Researcher: The target is the flagellar secretion chaperone FliS, from Gammaproteobacteria. I number residues sequentially along each chain.

Target sequence: MNSQLAVDSYAQVHRSSAVESASPHKLICMLFDGALERIAQAKGAMEYGNIEMKGGKINSAITIVGGLRESLDPDQGGDIAENLDALYIYIQNILMKAHLENNPEKLDEAAHLLNELRSAWAQIGE

Starting nanobody: QVQLQESGGGLVQPGGSLRLSCAASGDTSFILLVGWYRQSPGKQRELVATIGRFGITNHVYSVKGRFTISRENAKNAWYLQMNSLKPEDTGVYYCHADDLLEDPSWGQGTQVTVSS

Predicted starting complex, target first:
């Protein structure tokens, strides 16, 4: 499948939000950025040994990835929406494991996957 | 700094209904998820229902079909309609908001008592 067809399919799998704070495309961009920011803060907290802050930031990241999952429209997206949802579930799971295992490599993996998805979303433009 | 205030609790007989309200103040533009939690004395706070920014709701099994979470954007308010109340629904009900830009917020809680 060429990259343009994949990009068009990716855009079609997302819901519109009725909230007046941002456009649908910008809101999804902010969700990616917000999750990445929390992961970076959790990694910093892990390095300082601040367990409470680490847990709080990881929990916030998991919630933000939940927002990405909610933005998917399974009725319109079919298999693509299901595959993205499974990937987001995987990301949420490795974030939980990163906390339980105090494992910065799992934070890095989550950030890497989210960056790839964010880059694909940004290519769609407005 | 979103601030949450619950209201609508009270004493009700089994089978009765209550509607809880959660009013938000501050910048609510980036709230991602609002949840209702409840806590009985001596027990941990437990999730009851959530509603996401995109309108998707989830309810725990014990309240499914009896409770309905909803949102009114114009009033920056969230509601929990509680029907067919049972004594085991007794507890302090808390509103909780996860936000994209700031730390989560909790309300101070409202008491719901279901008894004869």
């Amino acid at each position: 499948m060429n990259s343009q067809l994949a990009v068009d399919s990716y855009a079609q799998v997302h819901r519109s939000s009725a909230v007046e704070s941002a456009s649908p495309h910008k809101l999804i961009c902010m969700l990616f950025d917000g999750a990445l920011e929390r992961i970076a803060q959790a990694k910093g907290a892990m390095e300082y040994g601040n367990i409470e802050m680490k847990g709080g930031k990881i929990n916030s990241a998991i919630t933000i990835v939940g927002g990405l999952r909610e933005s998917l429209d399974p009725d319109q997206g079919g298999d693509i929406a299901e595959n993205l949802d499974a990937l987001y579930i995987y990301i949420q799971n490795i974030l939980m494991k990163a906390h339980l295992e105090n494992n910065p490599e799992k934070l890095d993996e989550a950030a890497h996957l989210l960056n790839e998805l964010r880059s694909a979303w940004a290519q769609i433009g407005e | 700094q979103v601030q949450l205030q619950e209201s609508g609790g009270g004493l009700v007989q089994p089978g009765g209904s209550l509607r809880l309200s959660c009013a938000a103040s501050g910048d609510t533009s980036f709230i991602l998820l609002v949840g209702w939690y409840r806590q009985s004395p001596g027990k941990q706070r437990e999730l009851v229902a959530t509603i996401g920014r995109f309108g998707i709701t989830n309810h725990v099994y014990s309240v499914k079909g009896r409770f309905t979470i909803s949102r009114e954007n114009a009033k920056n308010a969230w509601y929990l309609q509680m029907n067919s109340l049972k004594p085991e629904d007794t507890g302090v009900y808390y509103c909780h908001a996860d936000d994209l830009l700031e730390d989560p917020s909790w309300g101070q809680g409202t008491q719901v008592t279901v008894s004869s």

Every structure and every binding outcome we discuss here is computed; none has been measured.

Researcher: The first round is F30L, in CDR1. What does F30 do in the parent?

Modeller: It packs against the target's M30. With the substitution, predicted affinity falls, so the parent stays. L30 still reaches target M30, so the contacts alone don't explain the drop. Perhaps leucine, smaller and without a ring, covers that methionine less well.

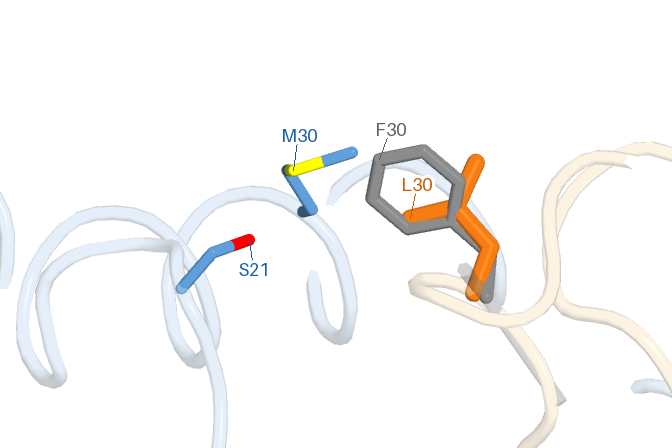
F30L, with the old side chain gray, the new one orange and target residues S21 and M30 blue. Each close-up shows one of several predicted models, with close polar atoms joined by dashes; the text follows the consensus of the predictions, so the two can differ.

Researcher: Next, three substitutions together: F30R in CDR1, with D98E and D103F in CDR3.

Modeller: In the parent, F30 covers target M30, D98 rests on target T63, and D103 forms a salt bridge with target K57. The triple variant is far less likely to bind, by the model, and is dropped. It has no reliable predicted placement, so there are no new contacts to read. Two losses may matter, though the round can't separate them: a charge replaces the ring facing M30, and K57 loses its acidic partner.

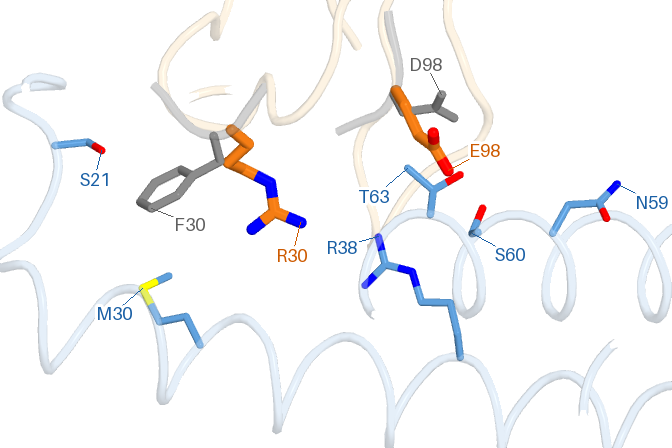
F30R and D98E laid onto the earlier design's pose, near target residues M30, S60 and T63.

Researcher: What about L100I, L101F and P104R, all in CDR3?

Modeller: L100 sits against target M30, L31 and I64, and its backbone hydrogen-bonds to target R38. L101 only grazes R38, and P104 only grazes target S60. Predicted affinity drops sharply, and the parent is kept. The model can't place this variant with confidence either. One suspect is R104, a long charged side chain where a compact proline was, but the three changes are entangled.

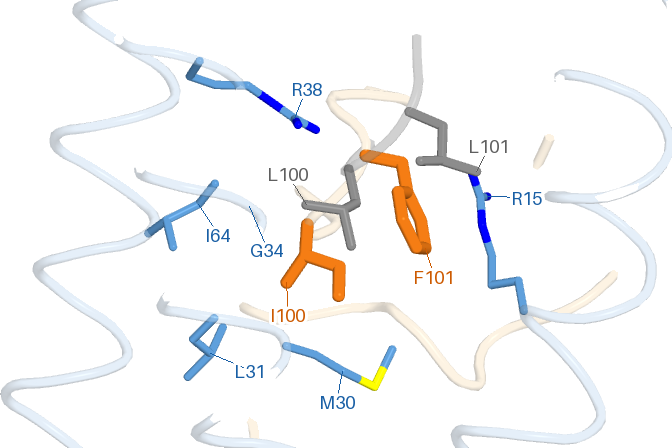
L100I and L101F, near target residues M30, L31, R38 and I64.

Researcher: Another CDR3 set: L100M, E102D and D103S.

Modeller: L100 has the contacts just described, E102 lightly touches target R38, and D103 holds the salt bridge to target K57. By the model, the variant is much less likely to bind, and the parent stands. Its pose is too uncertain to interpret. E102D keeps its charge, whereas D103S gives up the negative charge facing K57, which is a plausible but unproven cause.

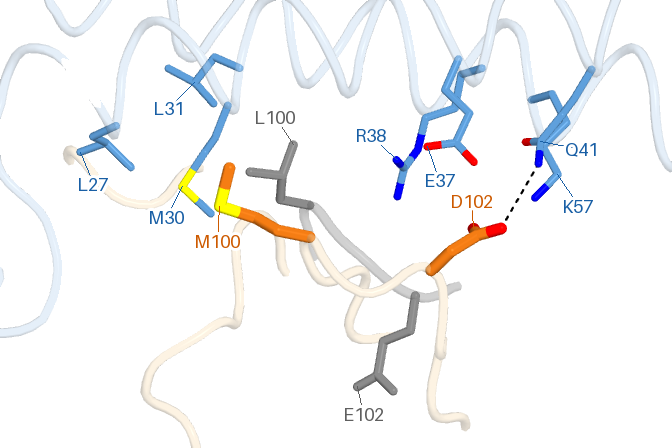
L100M and E102D, near target residues M30, L31, R38 and K57.

Researcher: Now CDR2, with G52D and F54M.

Modeller: G52 makes only slight contact with target E70. F54 does much more: it packs on target R15, S16, S17, E70 and S71, and its backbone hydrogen-bonds to E70. Predicted affinity falls a long way, so neither substitution is carried forward. No dependable pose comes back. D52 would bring a negative charge close to acidic E70, and M54 gives up an aromatic ring; either could hurt.

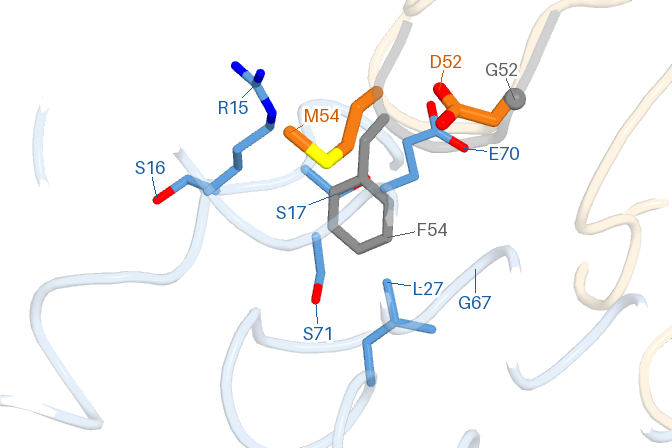
G52D and F54M laid onto the earlier design's pose, near target residues R15, S17, E70 and S71.

Researcher: Still in CDR2, R53Y with I56R?

Modeller: R53 packs on target L27 and I56 on target E70, and the backbone of each hydrogen-bonds to E70. Predicted affinity rises, and the double variant becomes the parent. Y53 and R56 keep all of those contacts, while the binder's pose shifts. An aromatic ring may suit L27 better than a charged chain does. R56 is less clear-cut: it lies against acidic E70 but also near the target's R69, a like charge. The pair can't be split from this round.

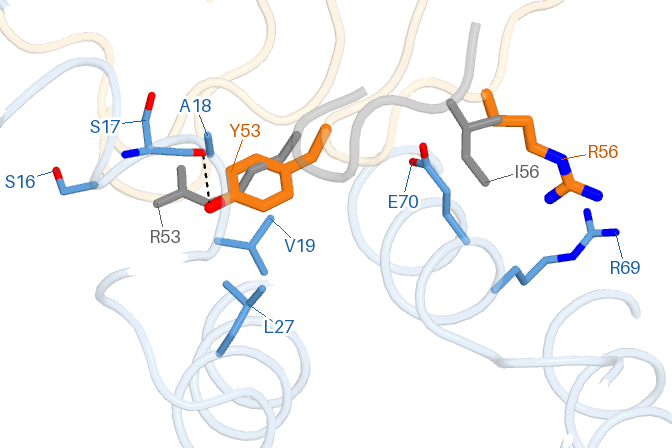
R53Y and I56R, near target residues L27, R69 and E70.

Researcher: On this new parent, L100Y alone.

Modeller: L100 still packs on target M30, L31 and I64, with its backbone bonded to target R38. The substitution makes binding far less likely, by the model, and the parent holds. The predicted placement falls apart. Since this is a single change, the fault lies with Y100: it is probably too bulky, and its hydroxyl too polar, for a spot lined by M30, L31 and I64.

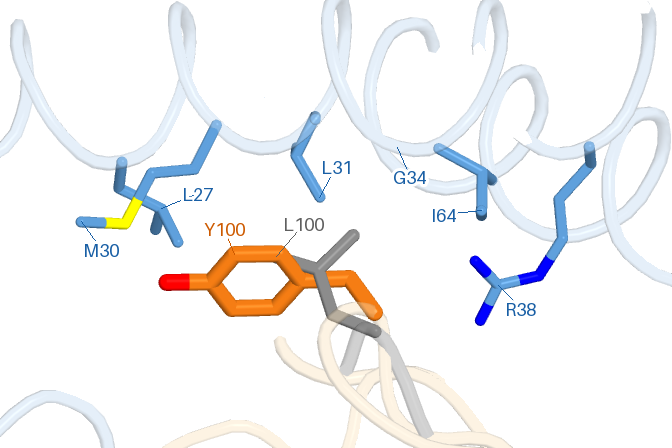
L100Y, near target residues M30, L31, R38 and I64.

Researcher: Then F30I together with Y53R.

Modeller: F30 packs on target M30; Y53 packs on target L27 and has its backbone bond to target E70. Predicted affinity falls steeply, and the parent is unchanged. No trustworthy pose emerges. I30 lacks the aromatic ring, as L30 did in the first round. R53 was present in the starting design, so arginine isn't impossible there, and the blame stays shared.

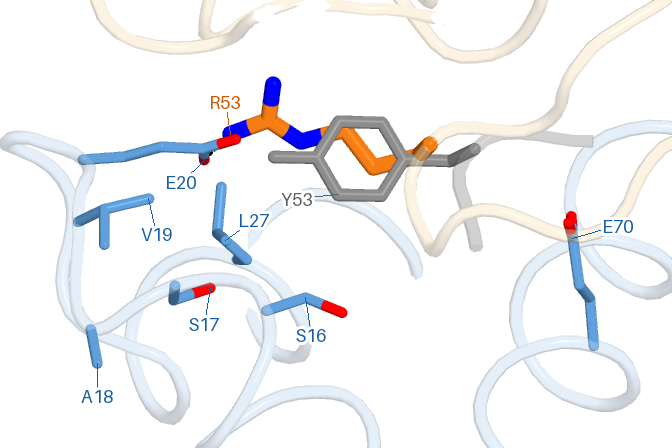
Y53R, near target residues S17, L27 and E70.

Researcher: L100I again, this time by itself?

Modeller: The parent's L100 has the same neighbors as before: target M30, L31 and I64, plus the backbone bond to R38. Predicted affinity rises, and I100 joins the parent. It keeps M30, L31 and the R38 bond but no longer packs on I64. Elsewhere, the binder's L32 now reaches target T63, and the backbone of E102 gains a hydrogen bond to R38. Isoleucine is as greasy as leucine but differently branched, so a slightly better fit of the whole loop is a reasonable guess.

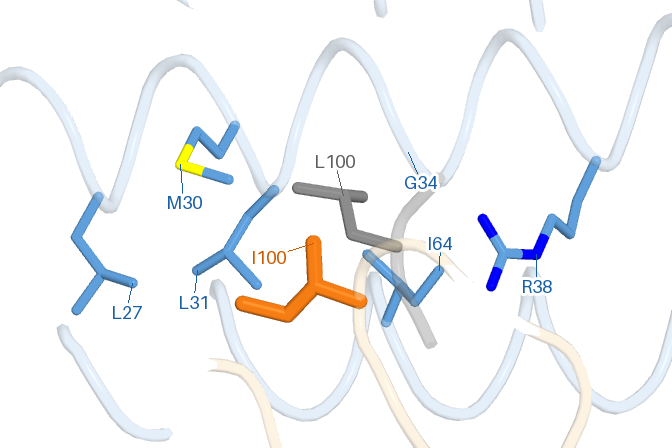
L100I, near target residues M30, L31, R38 and I64.

Researcher: Next, Y53T, D98E and L101Y.

Modeller: Y53 packs on target L27 with a backbone bond to target E70, D98 packs on target T63, and L101, since the pose shift, packs on target M30. The triple variant is much less likely to bind, by the model, so the parent remains. E98 does gain a hydrogen bond to target S60, and Y101 stays on M30. But T53 loses L27, the pose moves, and the backbone bonds to E70 from positions 53 to 56 all vanish. Threonine may be too short to hold CDR2 against L27, though the other two changes could contribute.

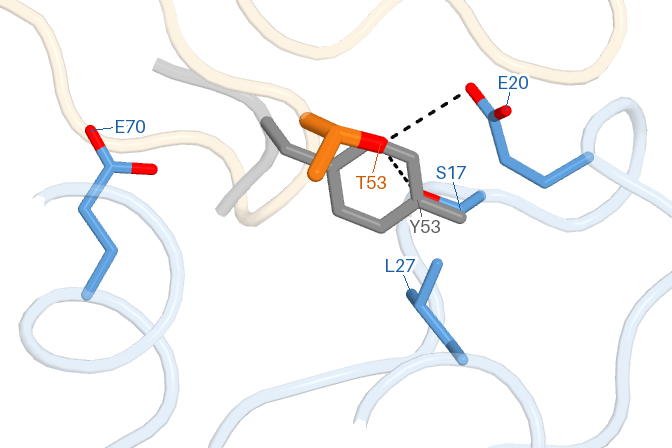
Y53T, near target residues S17, L27 and E70.

Researcher: And Y53F, F54I and D103E?

Modeller: Y53 packs on target L27, and F54 now packs on target L27, E70 and S71; both have backbone bonds to E70. D103 pairs with target K57. Predicted affinity plunges, and nothing is carried forward. The model finds no convincing pose. Lost charge can't be the reason at 103, because glutamate is also acidic. I54's missing ring is one candidate among three.

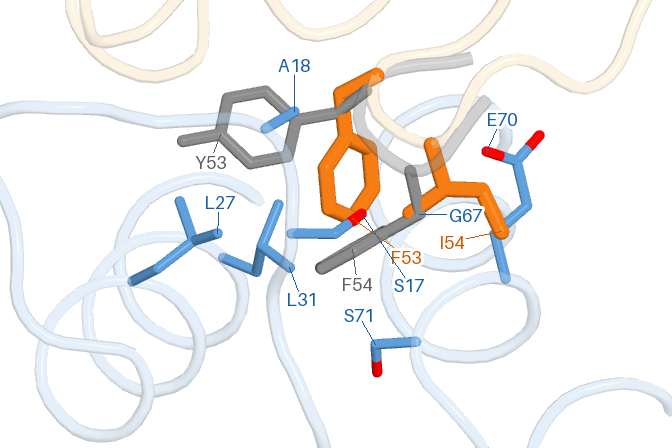
Y53F and F54I, near target residues L27, E70 and S71.

Researcher: Now F54Y, R56T and L101W.

Modeller: F54 has the contacts just given, R56 packs on target E70 with a backbone bond to it, and L101 packs on target M30. Predicted affinity rises, and all three enter the parent. Y54 keeps its contacts and adds target R15. T56 keeps its own and adds a second hydrogen bond to E70. W101 stays on M30, extends to target D33 and G34, and gains a backbone bond to R38. Larger aromatic surface and a small polar side chain beside E70 probably help, but their shares are unknown.

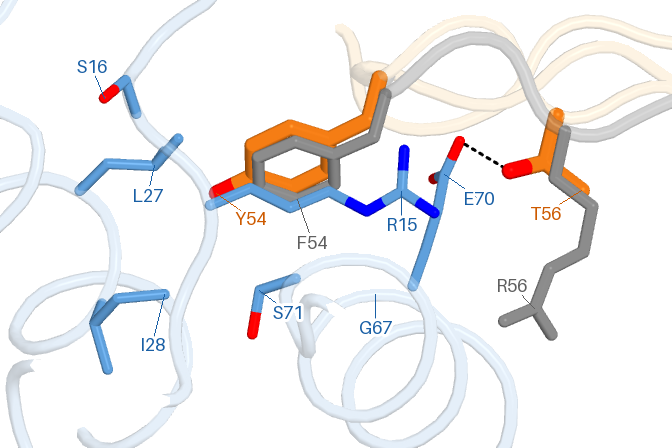
F54Y and R56T, near target residues R15, L27, E70 and S71.

Researcher: A single substitution next, D103H.

Modeller: D103 forms the salt bridge with target K57. Without it, the design is far less likely to bind, by the model, and the parent stands. H103 merely brushes K57, and the neighboring E102 loses its backbone bond to target R38. Histidine has no negative charge to offer the lysine, which likely explains much of the fall.

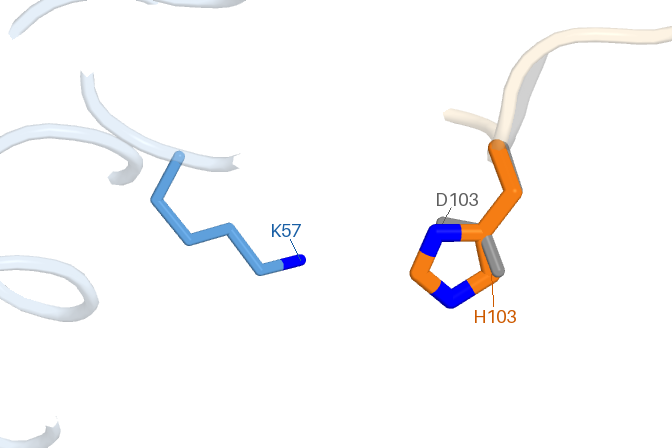
D103H, with the old binder laid onto the new pose, near target residue K57.

Researcher: And D103G at the same position?

Modeller: The same salt bridge to target K57 is at stake. Again predicted affinity falls heavily, and D103 is retained. G103 has only a faint contact with target R38, and E102's backbone bond to R38 goes too. Glycine has no side chain to answer K57, in line with the histidine result.

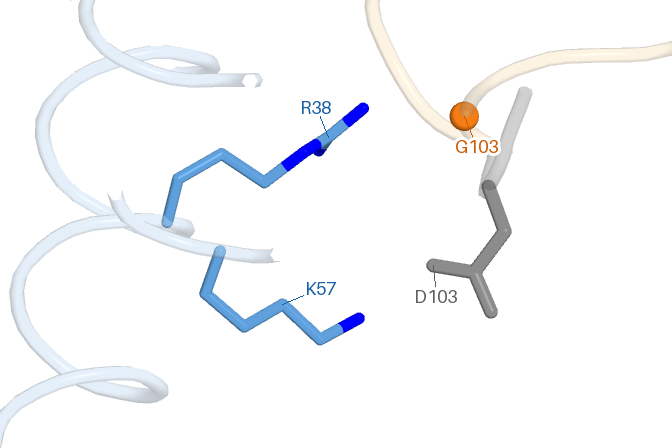
D103G, near target residues R38 and K57.

Researcher: Back to the CDR3 tip, with D99Q, I100L and W101F.

Modeller: The backbones of all three bond to target R38. I100 also packs on target M30 and L31, and W101 on target M30, D33 and G34. Predicted affinity drops far below the parent's, which is kept. Q99 keeps its bond, and L100 even regains target I64. F101, however, holds only M30, and L32 lets go of T63. The smaller ring at 101 may cost the most, but the round doesn't isolate it.

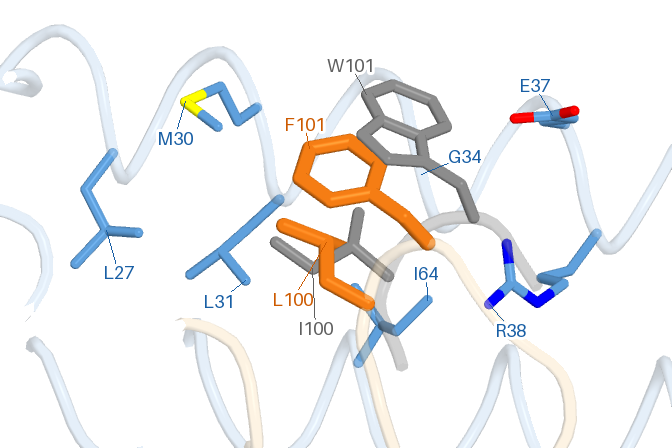
I100L and W101F, near target residues M30, L31, G34, R38 and I64.

Researcher: Last, F30L, Y53R and Y54G.

Modeller: F30 packs on target M30, Y53 on target L27, and Y54 on target R15, L27, E70 and S71; both tyrosines have backbone bonds to E70. The variant is much less likely to bind, by the model, and the parent survives. Its placement can't be trusted. G54 removes a whole side chain from a busy contact, a likely but unseparated cause.

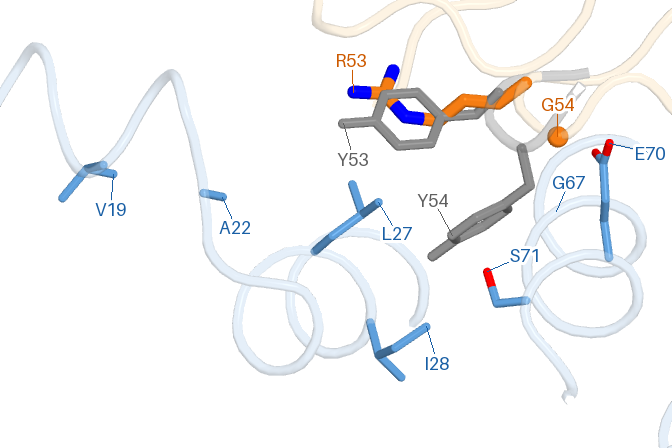
Y53R and Y54G, near target residues L27, E70 and S71.

Researcher: So which design ends up best?

Modeller: The parent from the F54Y, R56T and L101W round. It is predicted to bind far better than the starting design, from which it differs by R53Y, F54Y, I56T, L100I and L101W.

Final sequence: QVQLQESGGGLVQPGGSLRLSCAASGDTSFILLVGWYRQSPGKQRELVATIGYYGTTNHVYSVKGRFTISRENAKNAWYLQMNSLKPEDTGVYYCHADDIWEDPSWGQGTQVTVSS

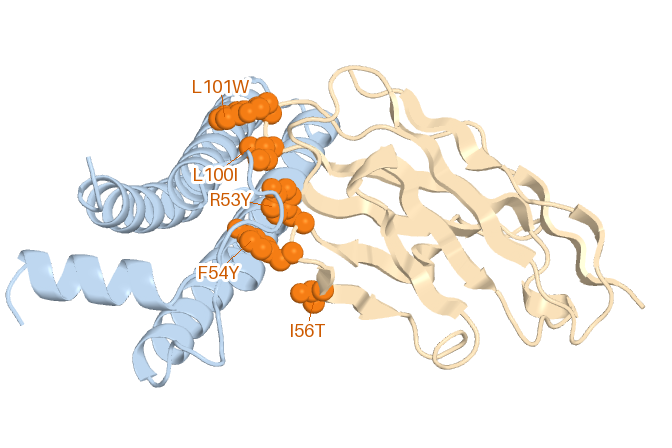
The whole final complex, target pale blue and binder pale orange, with side chains that differ from the start as orange spheres.

Researcher: What does this target want from a binder?

Modeller: The predictions favor three things. First, an acid at 103 to pair with target K57: histidine and glycine each fail there alone. Glutamate failed only in company, so it remains open.

Second, a greasy CDR3 tip against target M30 and L31. At 100, isoleucine beats leucine when tested alone, and tyrosine fails alone. At 101, tryptophan arrives in a successful set, so its own share is unproven. F30 covers M30 as well; leucine there is worse alone, and no replacement tried has helped.

Third, a CDR2 that lies along target L27 and E70. Tyrosine at 53 and an aromatic at 54 appear in the best designs, while methionine, isoleucine and glycine at 54 appear only in failed sets. Threonine at 56 looks suited to E70, though it too came with partners.

What to avoid, on these predictions, is losing the charge at 103 or putting tyrosine at 100. More tentatively, avoid shrinking 53 to threonine, or adding an acid at 52, near E70.